The starting design is a 68-residue minibinder modelled against profilin from Caulochytrium protostelioides.

Target sequence: MNDLLNEGLLATKNIRHAAIVRRKDGAVKVMSPGNPFASKDFKMIEETFALADKTTPPTCGEPGFRFNDSKYTLVRCDDESIYAKNGKAGVVVTKTPQFYVAATYTTSMHASIAVEAVEKLSDYLRTKAAKSGS

Starting binder: RIRFIRLDDDAFVLIRRRGGRTRYYLYVDNEAKVERLRRNGIPLNPNGPYMFRIDAAIAARAIRILRQ

The predicted pose of the binder on its target:
Amino acid sequence: MNDLLNEGLLATKNIRHAAIVRRKDGAVKVMSPGNPFASKDFKMIEETFALADKTTPPTCGEPGFRFNDSKYTLVRCDDESIYAKNGKAGVVVTKTPQFYVAATYTTSMHASIAVEAVEKLSDYLRTKAAKSGS
Amino acid sequence: RIRFIRLDDDAFVLIRRRGGRTRYYLYVDNEAKVERLRRNGIPLNPNGPYMFRIDAAIAARAIRILRQ
């Protein structure tokens, strides 16, 4: 798990903080050093995905997405991913069967690289979960 | 299951295939690039968020326009 976060996410140098979090209870399996991720961040992720599951829900974007003590505006939210931005900075959270993968990037980082890394890691985790559950 | 087409530091196309369904997303966090897409007939909301759910035909056109 720690190698996945380090090699898949932090090594890109386009992710400020990352966490891999177990969905069933919010347990942090691994996170970047100094990551301020807390139970309130887990709750925000859960609440945001719950809004995406409602038919014709309130639009993503209100009341915003508060994460790692910062406020972001939701730009896309569906059953698998949350994308939110604050200027050029942002956060991406992906949902797999067992985990959330959450990462932030700063204005000096490249969103396309950060998002690609998170989505690829999540796809890998989905592959491992299918293998385990077969 | 996913395909990620990086167009620039601030632009990409994400393709997710799950079951029999394929979803296409366009991310463009650059006002000049959004305007260029709109001028070439891509139907994007000019004052909305810069991540859009699109279809395969629009994805192919957006890639071509932004790679010029």
């Amino acid at each position: 798990m720690n190698d996945l976060l380090n090699e898949g996410l932090l090594a890109t140098k386009n992710i400020r903080h990352a966490a891999i979090v177990r969905r069933k209870d919010g347990a942090v399996k691994v996170m970047s050093p100094g990551n301020p991720f807390a139970s309130k961040d887990f709750k925000m992720i859960e609440e945001t995905f719950a809004l995406a599951d409602k038919t014709t829900p309130p639009t993503c974007g209100e009341p915003g997405f508060r994460f790692n003590d910062s406020k972001y505006t939701l730009v896309r939210c569906d059953d698998e991913s949350i994308y939110a931005k604050n200027g050029k900075a942002g956060v991406v959270v992906t949902k797999t069967p067992q985990f959330y993968v959450a990462a932030t990037y700063t204005t000096s980082m490249h969103a396309s690289i950060a998002v690609e890394a998170v989505e690829k890691l999540s796809d890998y985790l989905r592959t491992k979960a299918a293998k385990s559950g077969s | 299951r996913i395909r990620f087409i990086r167009l620039d530091d601030d632009a990409f196309v994400l393709i997710r295939r799950r079951g029999g369904r394929t979803r296409y997303y366009l991310y463009v966090d650059n006002e000049a690039k959004v305007e260029r897409l709109r001028r070439n007939g891509i139907p994007l909301n000019p004052n909305g968020p810069y991540m859009f759910r699109i279809d395969a035909a629009i994805a192919a056109r957006a890639i071509r326009i932004l790679r010029q």

The binder lays four strands across the target. Its Ile2, Phe4, Arg6, Phe12 and Leu14 cover the target helix spanning Ser112 to Asp123, while its Arg16, Arg18 and Arg23 meet an acidic patch at target Asp78, Asp79 and Glu80. Binder Asp29 pairs with target Lys85 and Lys88. All structures and binding changes described here are computed, not measured in the laboratory.

## Step 1: position 29

Mutating aspartate 29 to glutamate gives a binder predicted to be looser than the incumbent, the best design so far. The longer side chain keeps the salt bridge to target Lys85, but the contacts with target Lys88 disappear, suggesting that reach matters as well as charge.

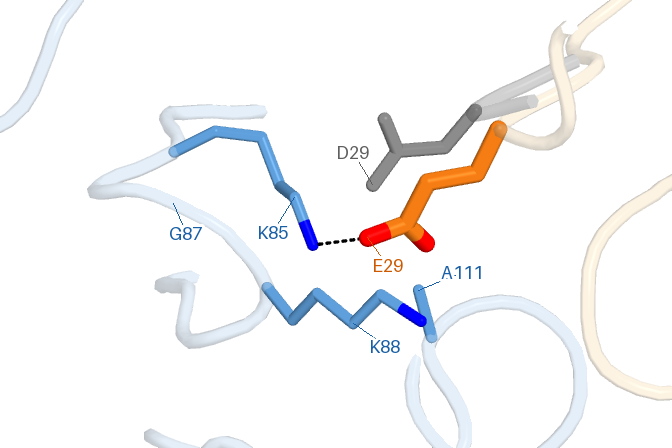
Aspartate 29 to glutamate, with the old side chain in gray, the new in orange, and target residues including Lys85 and Lys88 in blue. Only one of the repeated predictions is pictured each time, with dashes for its possible hydrogen bonds; the description keeps to bonds found in a majority of the models.

## Step 2: positions 12 and 51

Phenylalanine 12 to threonine with methionine 51 to tryptophan makes a far poorer predicted binder. The original residues rest on target Ser112 and Val115, and on target Arg76 and Tyr83, respectively. The variant cannot be placed reliably, and neither mutation can be blamed alone.

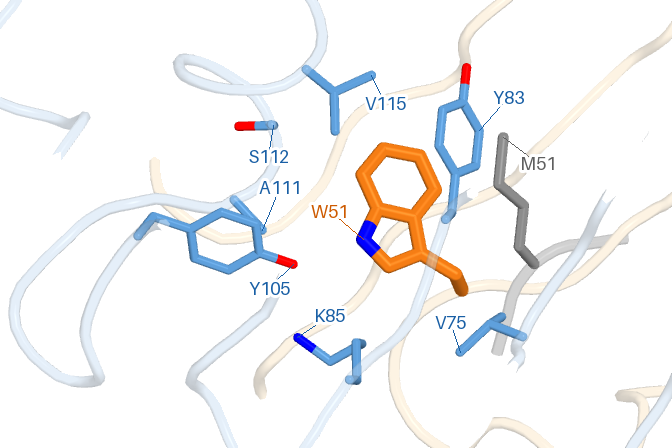
Methionine 51 to tryptophan, with target Val75, Tyr83 and Lys85.

## Step 3: positions 4 and 12

Once phenylalanine 4 to tyrosine and phenylalanine 12 to histidine are introduced, predicted binding becomes much weaker. Both phenylalanines cover target Ser112 and Val115. Polar groups may be costly to bury there, but the variant's pose is too uncertain to tell.

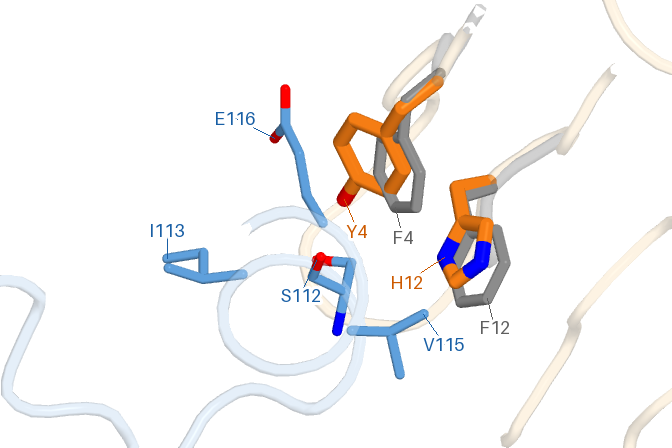
Phenylalanine 4 to tyrosine and phenylalanine 12 to histidine, overlaid on the earlier pose beside target Ser112, Val115 and Glu116.

## Step 4: positions 1 and 14

Arginine 1 to histidine with leucine 14 to phenylalanine sharply weakens computed affinity. Position 1 only grazes target Asp123 either way. Binder Phe14 loses leucine's packing against target Glu119, and several contacts with target Ser112 vanish. The ring may fit poorly, though its effect is not isolated.

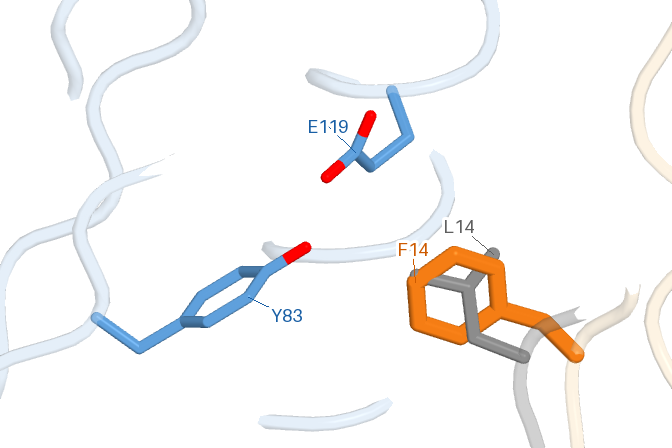
Leucine 14 to phenylalanine, with target Tyr83 and Glu119.

## Step 5: position 48

Glycine 48 to arginine, placed in the incumbent, shifts predicted binding unfavorably. This loop position, previously without a steady partner, now reaches target Pro58, while binder Leu14 leaves target Glu119. The loop may depend on glycine's backbone freedom.

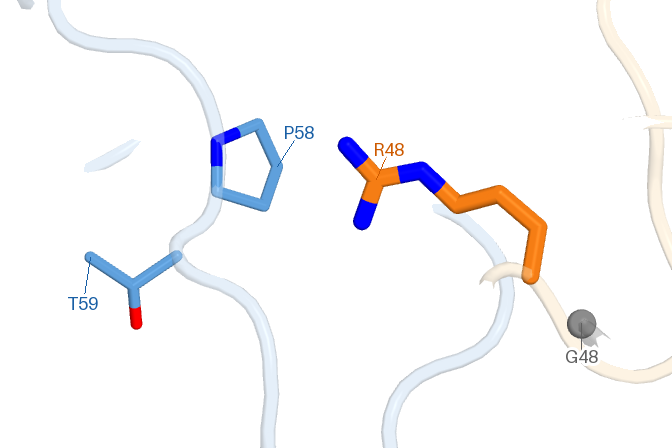
Glycine 48 to arginine, with target Pro58 and Thr59.

## Step 6: positions 4 and 25

With phenylalanine 4 to methionine and tyrosine 25 to glutamate in place, modelled binding stays about level, and the incumbent is retained. Methionine covers the same helical patch as phenylalanine. Glutamate trades a hydrogen bond to target Asp78 for a salt bridge to target Arg76, while the binder's backbone hydrogen bonds to target Ser112 are lost. Gains and losses may cancel.

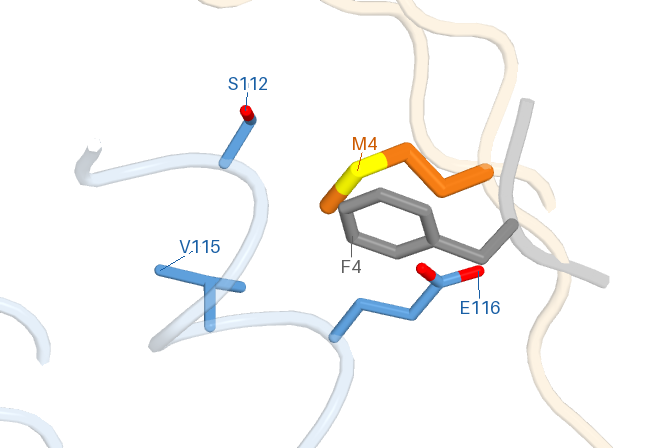
Phenylalanine 4 to methionine, with target Ser112, Val115 and Glu116.

## Step 7: position 6

Arginine 6 to glutamine yields a binder expected to be looser than the incumbent. Glutamine hydrogen-bonds to target Ser112 and Glu116 but gives up packing on Ile113, and binder Asp9 loses its backbone pairing with target Ser112. The new bonds apparently do not compensate.

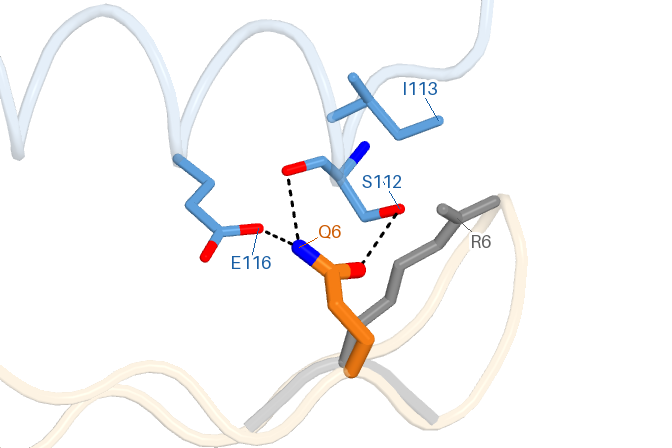
Arginine 6 to glutamine, with target Ser112, Ile113 and Glu116.

## Step 8: position 16

Arginine 16 to tyrosine makes a poorer predicted binder. Arginine forms salt bridges with target Asp78, Glu80 and Glu119 and a hydrogen bond to Ser81. Tyrosine merely brushes target Arg76 and Glu80, probably leaving the acidic cluster short of a countercharge.

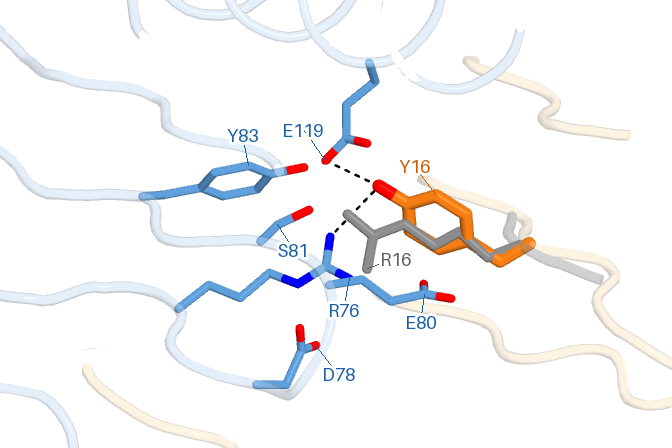
Arginine 16 to tyrosine, with target Asp78, Glu80 and Glu119.

## Step 9: position 14

Once leucine 14 is mutated to tyrosine, the binder is predicted to become weaker. The side chain leaves target Glu119 to hydrogen-bond with target Arg76, and binder Arg16 exchanges target Ser81 and Glu119 for Asp79. The larger residue may displace its neighbor.

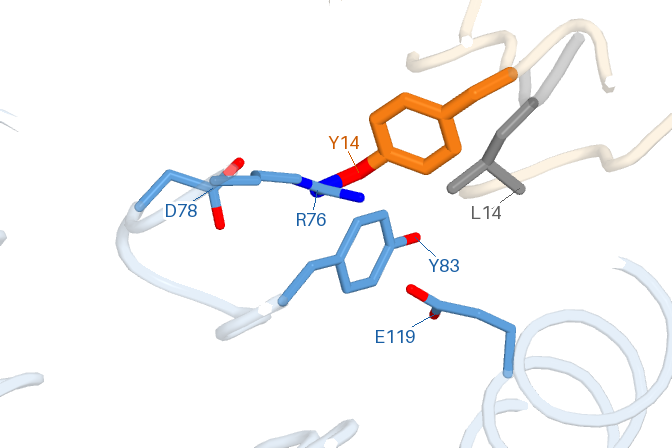
Leucine 14 to tyrosine, with target Arg76 and Glu119.

## Step 10: position 18

Arginine 18 to histidine weakens computed affinity. Packing and a salt bridge with target Glu80 give way to a glancing contact with target Asp79, plausibly because histidine is shorter and mostly neutral.

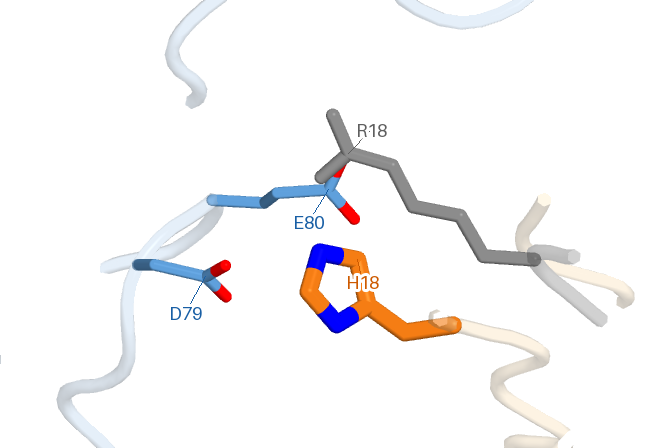
Arginine 18 to histidine, with target Asp79 and Glu80.

## Step 11: position 1

Arginine 1 to proline shifts predicted binding favorably, and the variant becomes the incumbent. Both residues only skim target Asp123, so the contacts do not explain the gain.

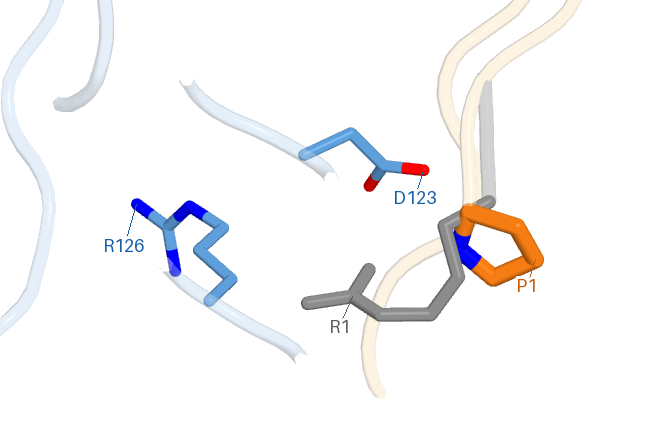
Arginine 1 to proline, with target Asp123 and Arg126.

## Step 12: position 14

With leucine 14 to isoleucine in place, modelled binding falls steeply. Packing moves from target Glu119 to Tyr83, and binder Asp9 loses its backbone pairing with target Ser112. Together with the aromatic variants, this suggests that leucine's shape matters more than hydrophobicity alone.

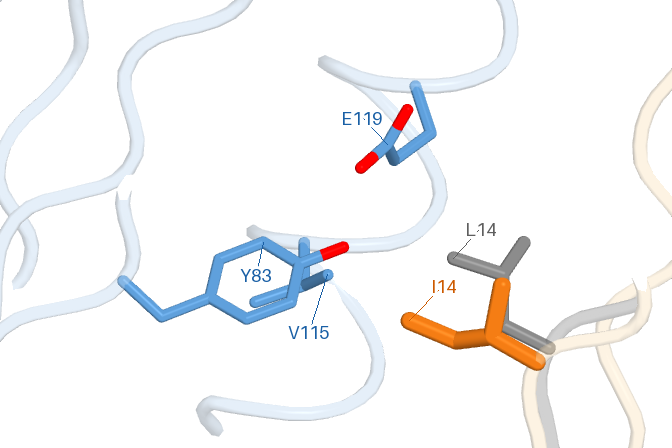
Leucine 14 to isoleucine, with target Tyr83, Val115 and Glu119.

## Step 13: positions 50 and 53

Tyrosine 50 to arginine with arginine 53 to glutamate gives a binder predicted to be tighter, and both join Pro1 in the incumbent. Position 50 largely relinquishes its packing on target Val75 and Lys85, while position 53 turns a marginal contact with target Arg76 into a salt bridge. That charge reversal is a plausible cause, but neither mutation is tested alone.

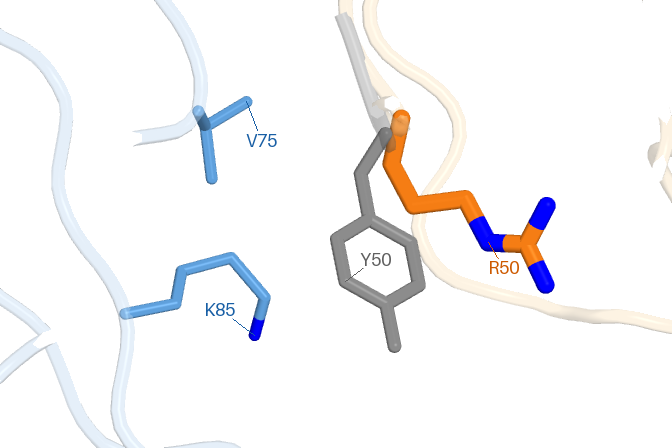
Tyrosine 50 to arginine, with target Val75 and Lys85.

## Step 14: positions 16 and 50

Arginine 16 to asparagine with arginine 50 to valine makes a poorer predicted binder. Valine restores packing on target Val75 and Lys85, but asparagine replaces a salt-bridge network with a hydrogen bond to target Glu80. As in step 8, losing the charge at position 16 may be costly, although valine could also contribute.

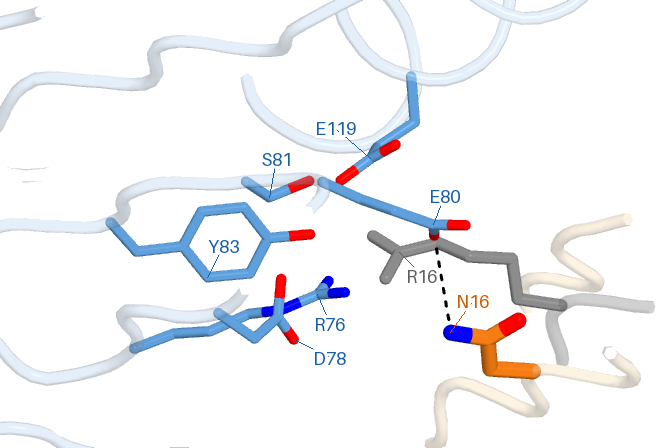
Arginine 16 to asparagine, with target Asp78, Glu80 and Glu119.

## Step 15: position 29

Once aspartate 29 is mutated to tyrosine, predicted binding becomes much weaker. The ring lies against target Val75 and Lys85, but the salt bridges to target Lys85 and Lys88 are gone. These lysines appear to prefer a short acidic partner.

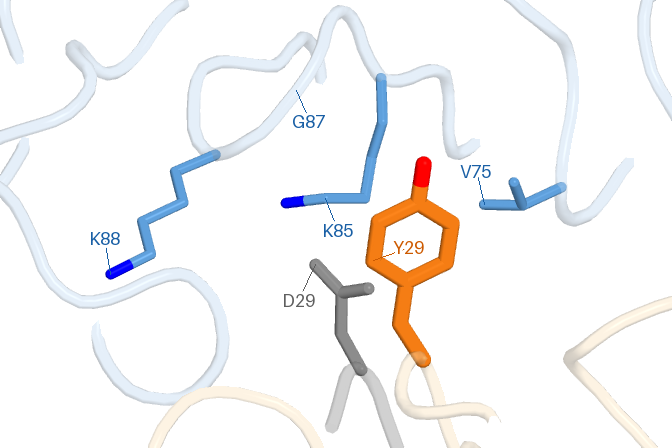
Aspartate 29 to tyrosine, with target Val75, Lys85 and Lys88.

## Step 16: positions 8 and 27

Aspartate 8 to valine with tyrosine 27 to phenylalanine greatly weakens computed affinity. Position 8 keeps its backbone hydrogen bond to target Ser112, and position 27 still rests on target Lys85 and Ala111. Binder Asp9 loses its backbone pairing with target Ala111, but the contacts hardly account for so large a drop.

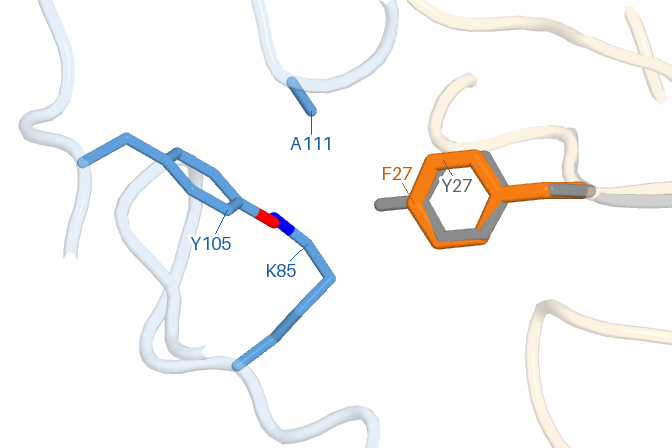
Tyrosine 27 to phenylalanine, with target Lys85, Tyr105 and Ala111.

## Step 17: position 1

Proline 1 to lysine, placed in the incumbent, shifts predicted binding unfavorably. Contact with target Asp123 remains marginal and offers no explanation. Since proline outperforms both arginine and lysine, rigidity or an uncharged side chain may help here.

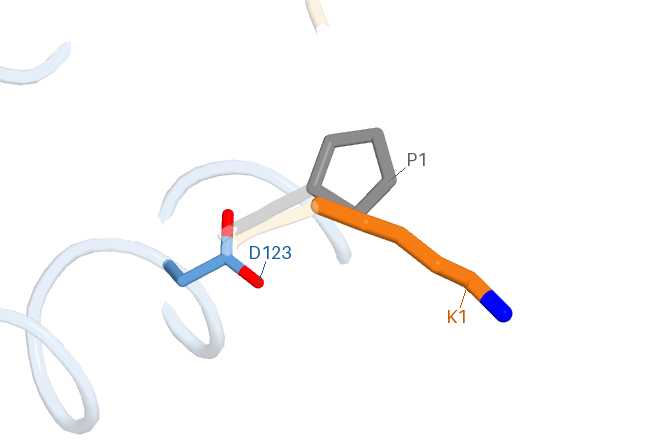
Proline 1 to lysine, with target Asp123.

## Step 18: position 12

With phenylalanine 12 to tryptophan in place, modelled binding falls. Tryptophan retains target Ser112 and Val115 and adds Tyr83 and Ala111, yet binder Phe4 and Asp9 lose contacts at the start of the target helix. The larger ring may crowd them.

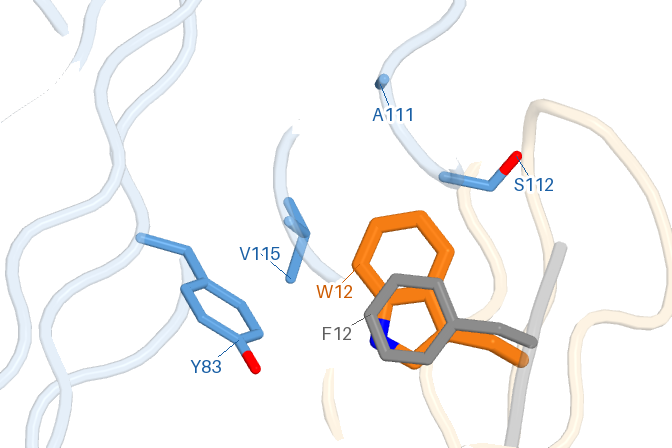
Phenylalanine 12 to tryptophan, with target Tyr83, Ala111, Ser112 and Val115.

## The final design and the target's preferences

The best design is the incumbent from step 13, carrying arginine 1 to proline, tyrosine 50 to arginine and arginine 53 to glutamate. It is predicted to bind far better than the start, with a confidently modelled interface.

Final binder: PIRFIRLDDDAFVLIRRRGGRTRYYLYVDNEAKVERLRRNGIPLNPNGPRMFEIDAAIAARAIRILRQ

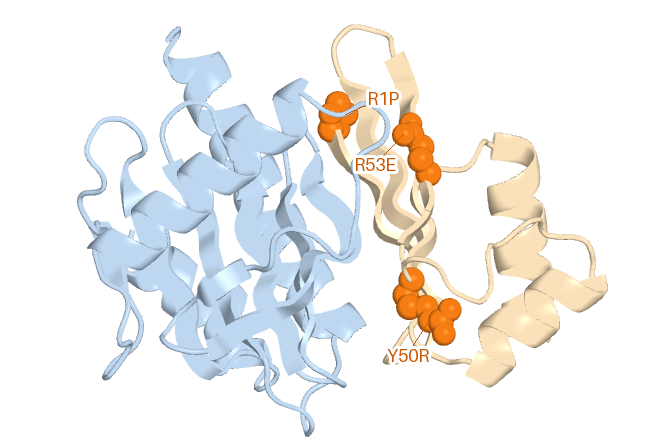
The final complex, with the target in pale blue, the binder in pale orange and the mutated side chains as orange spheres.

Along the target helix, the predictions favor nonpolar binder side chains of particular shapes: phenylalanine at 12, leucine at 14, and phenylalanine or possibly methionine at 4. They also favor keeping binder Arg6, the Asp8 and Tyr27 combination, and the backbone hydrogen bonds from binder Asp9 to target Ala111 and Ser112. Proline is preferred at binder position 1, for reasons that remain unclear.

Around this core, the predictions favor matched charges: binder Arg16 and Arg18 at the target's acidic patch, binder Asp29 at target Lys85 and Lys88, and probably binder Glu53 opposite target Arg76. They argue against removing these charges, enlarging position 12, reshaping position 14, or adding a contact at the expense of those its neighbors already make.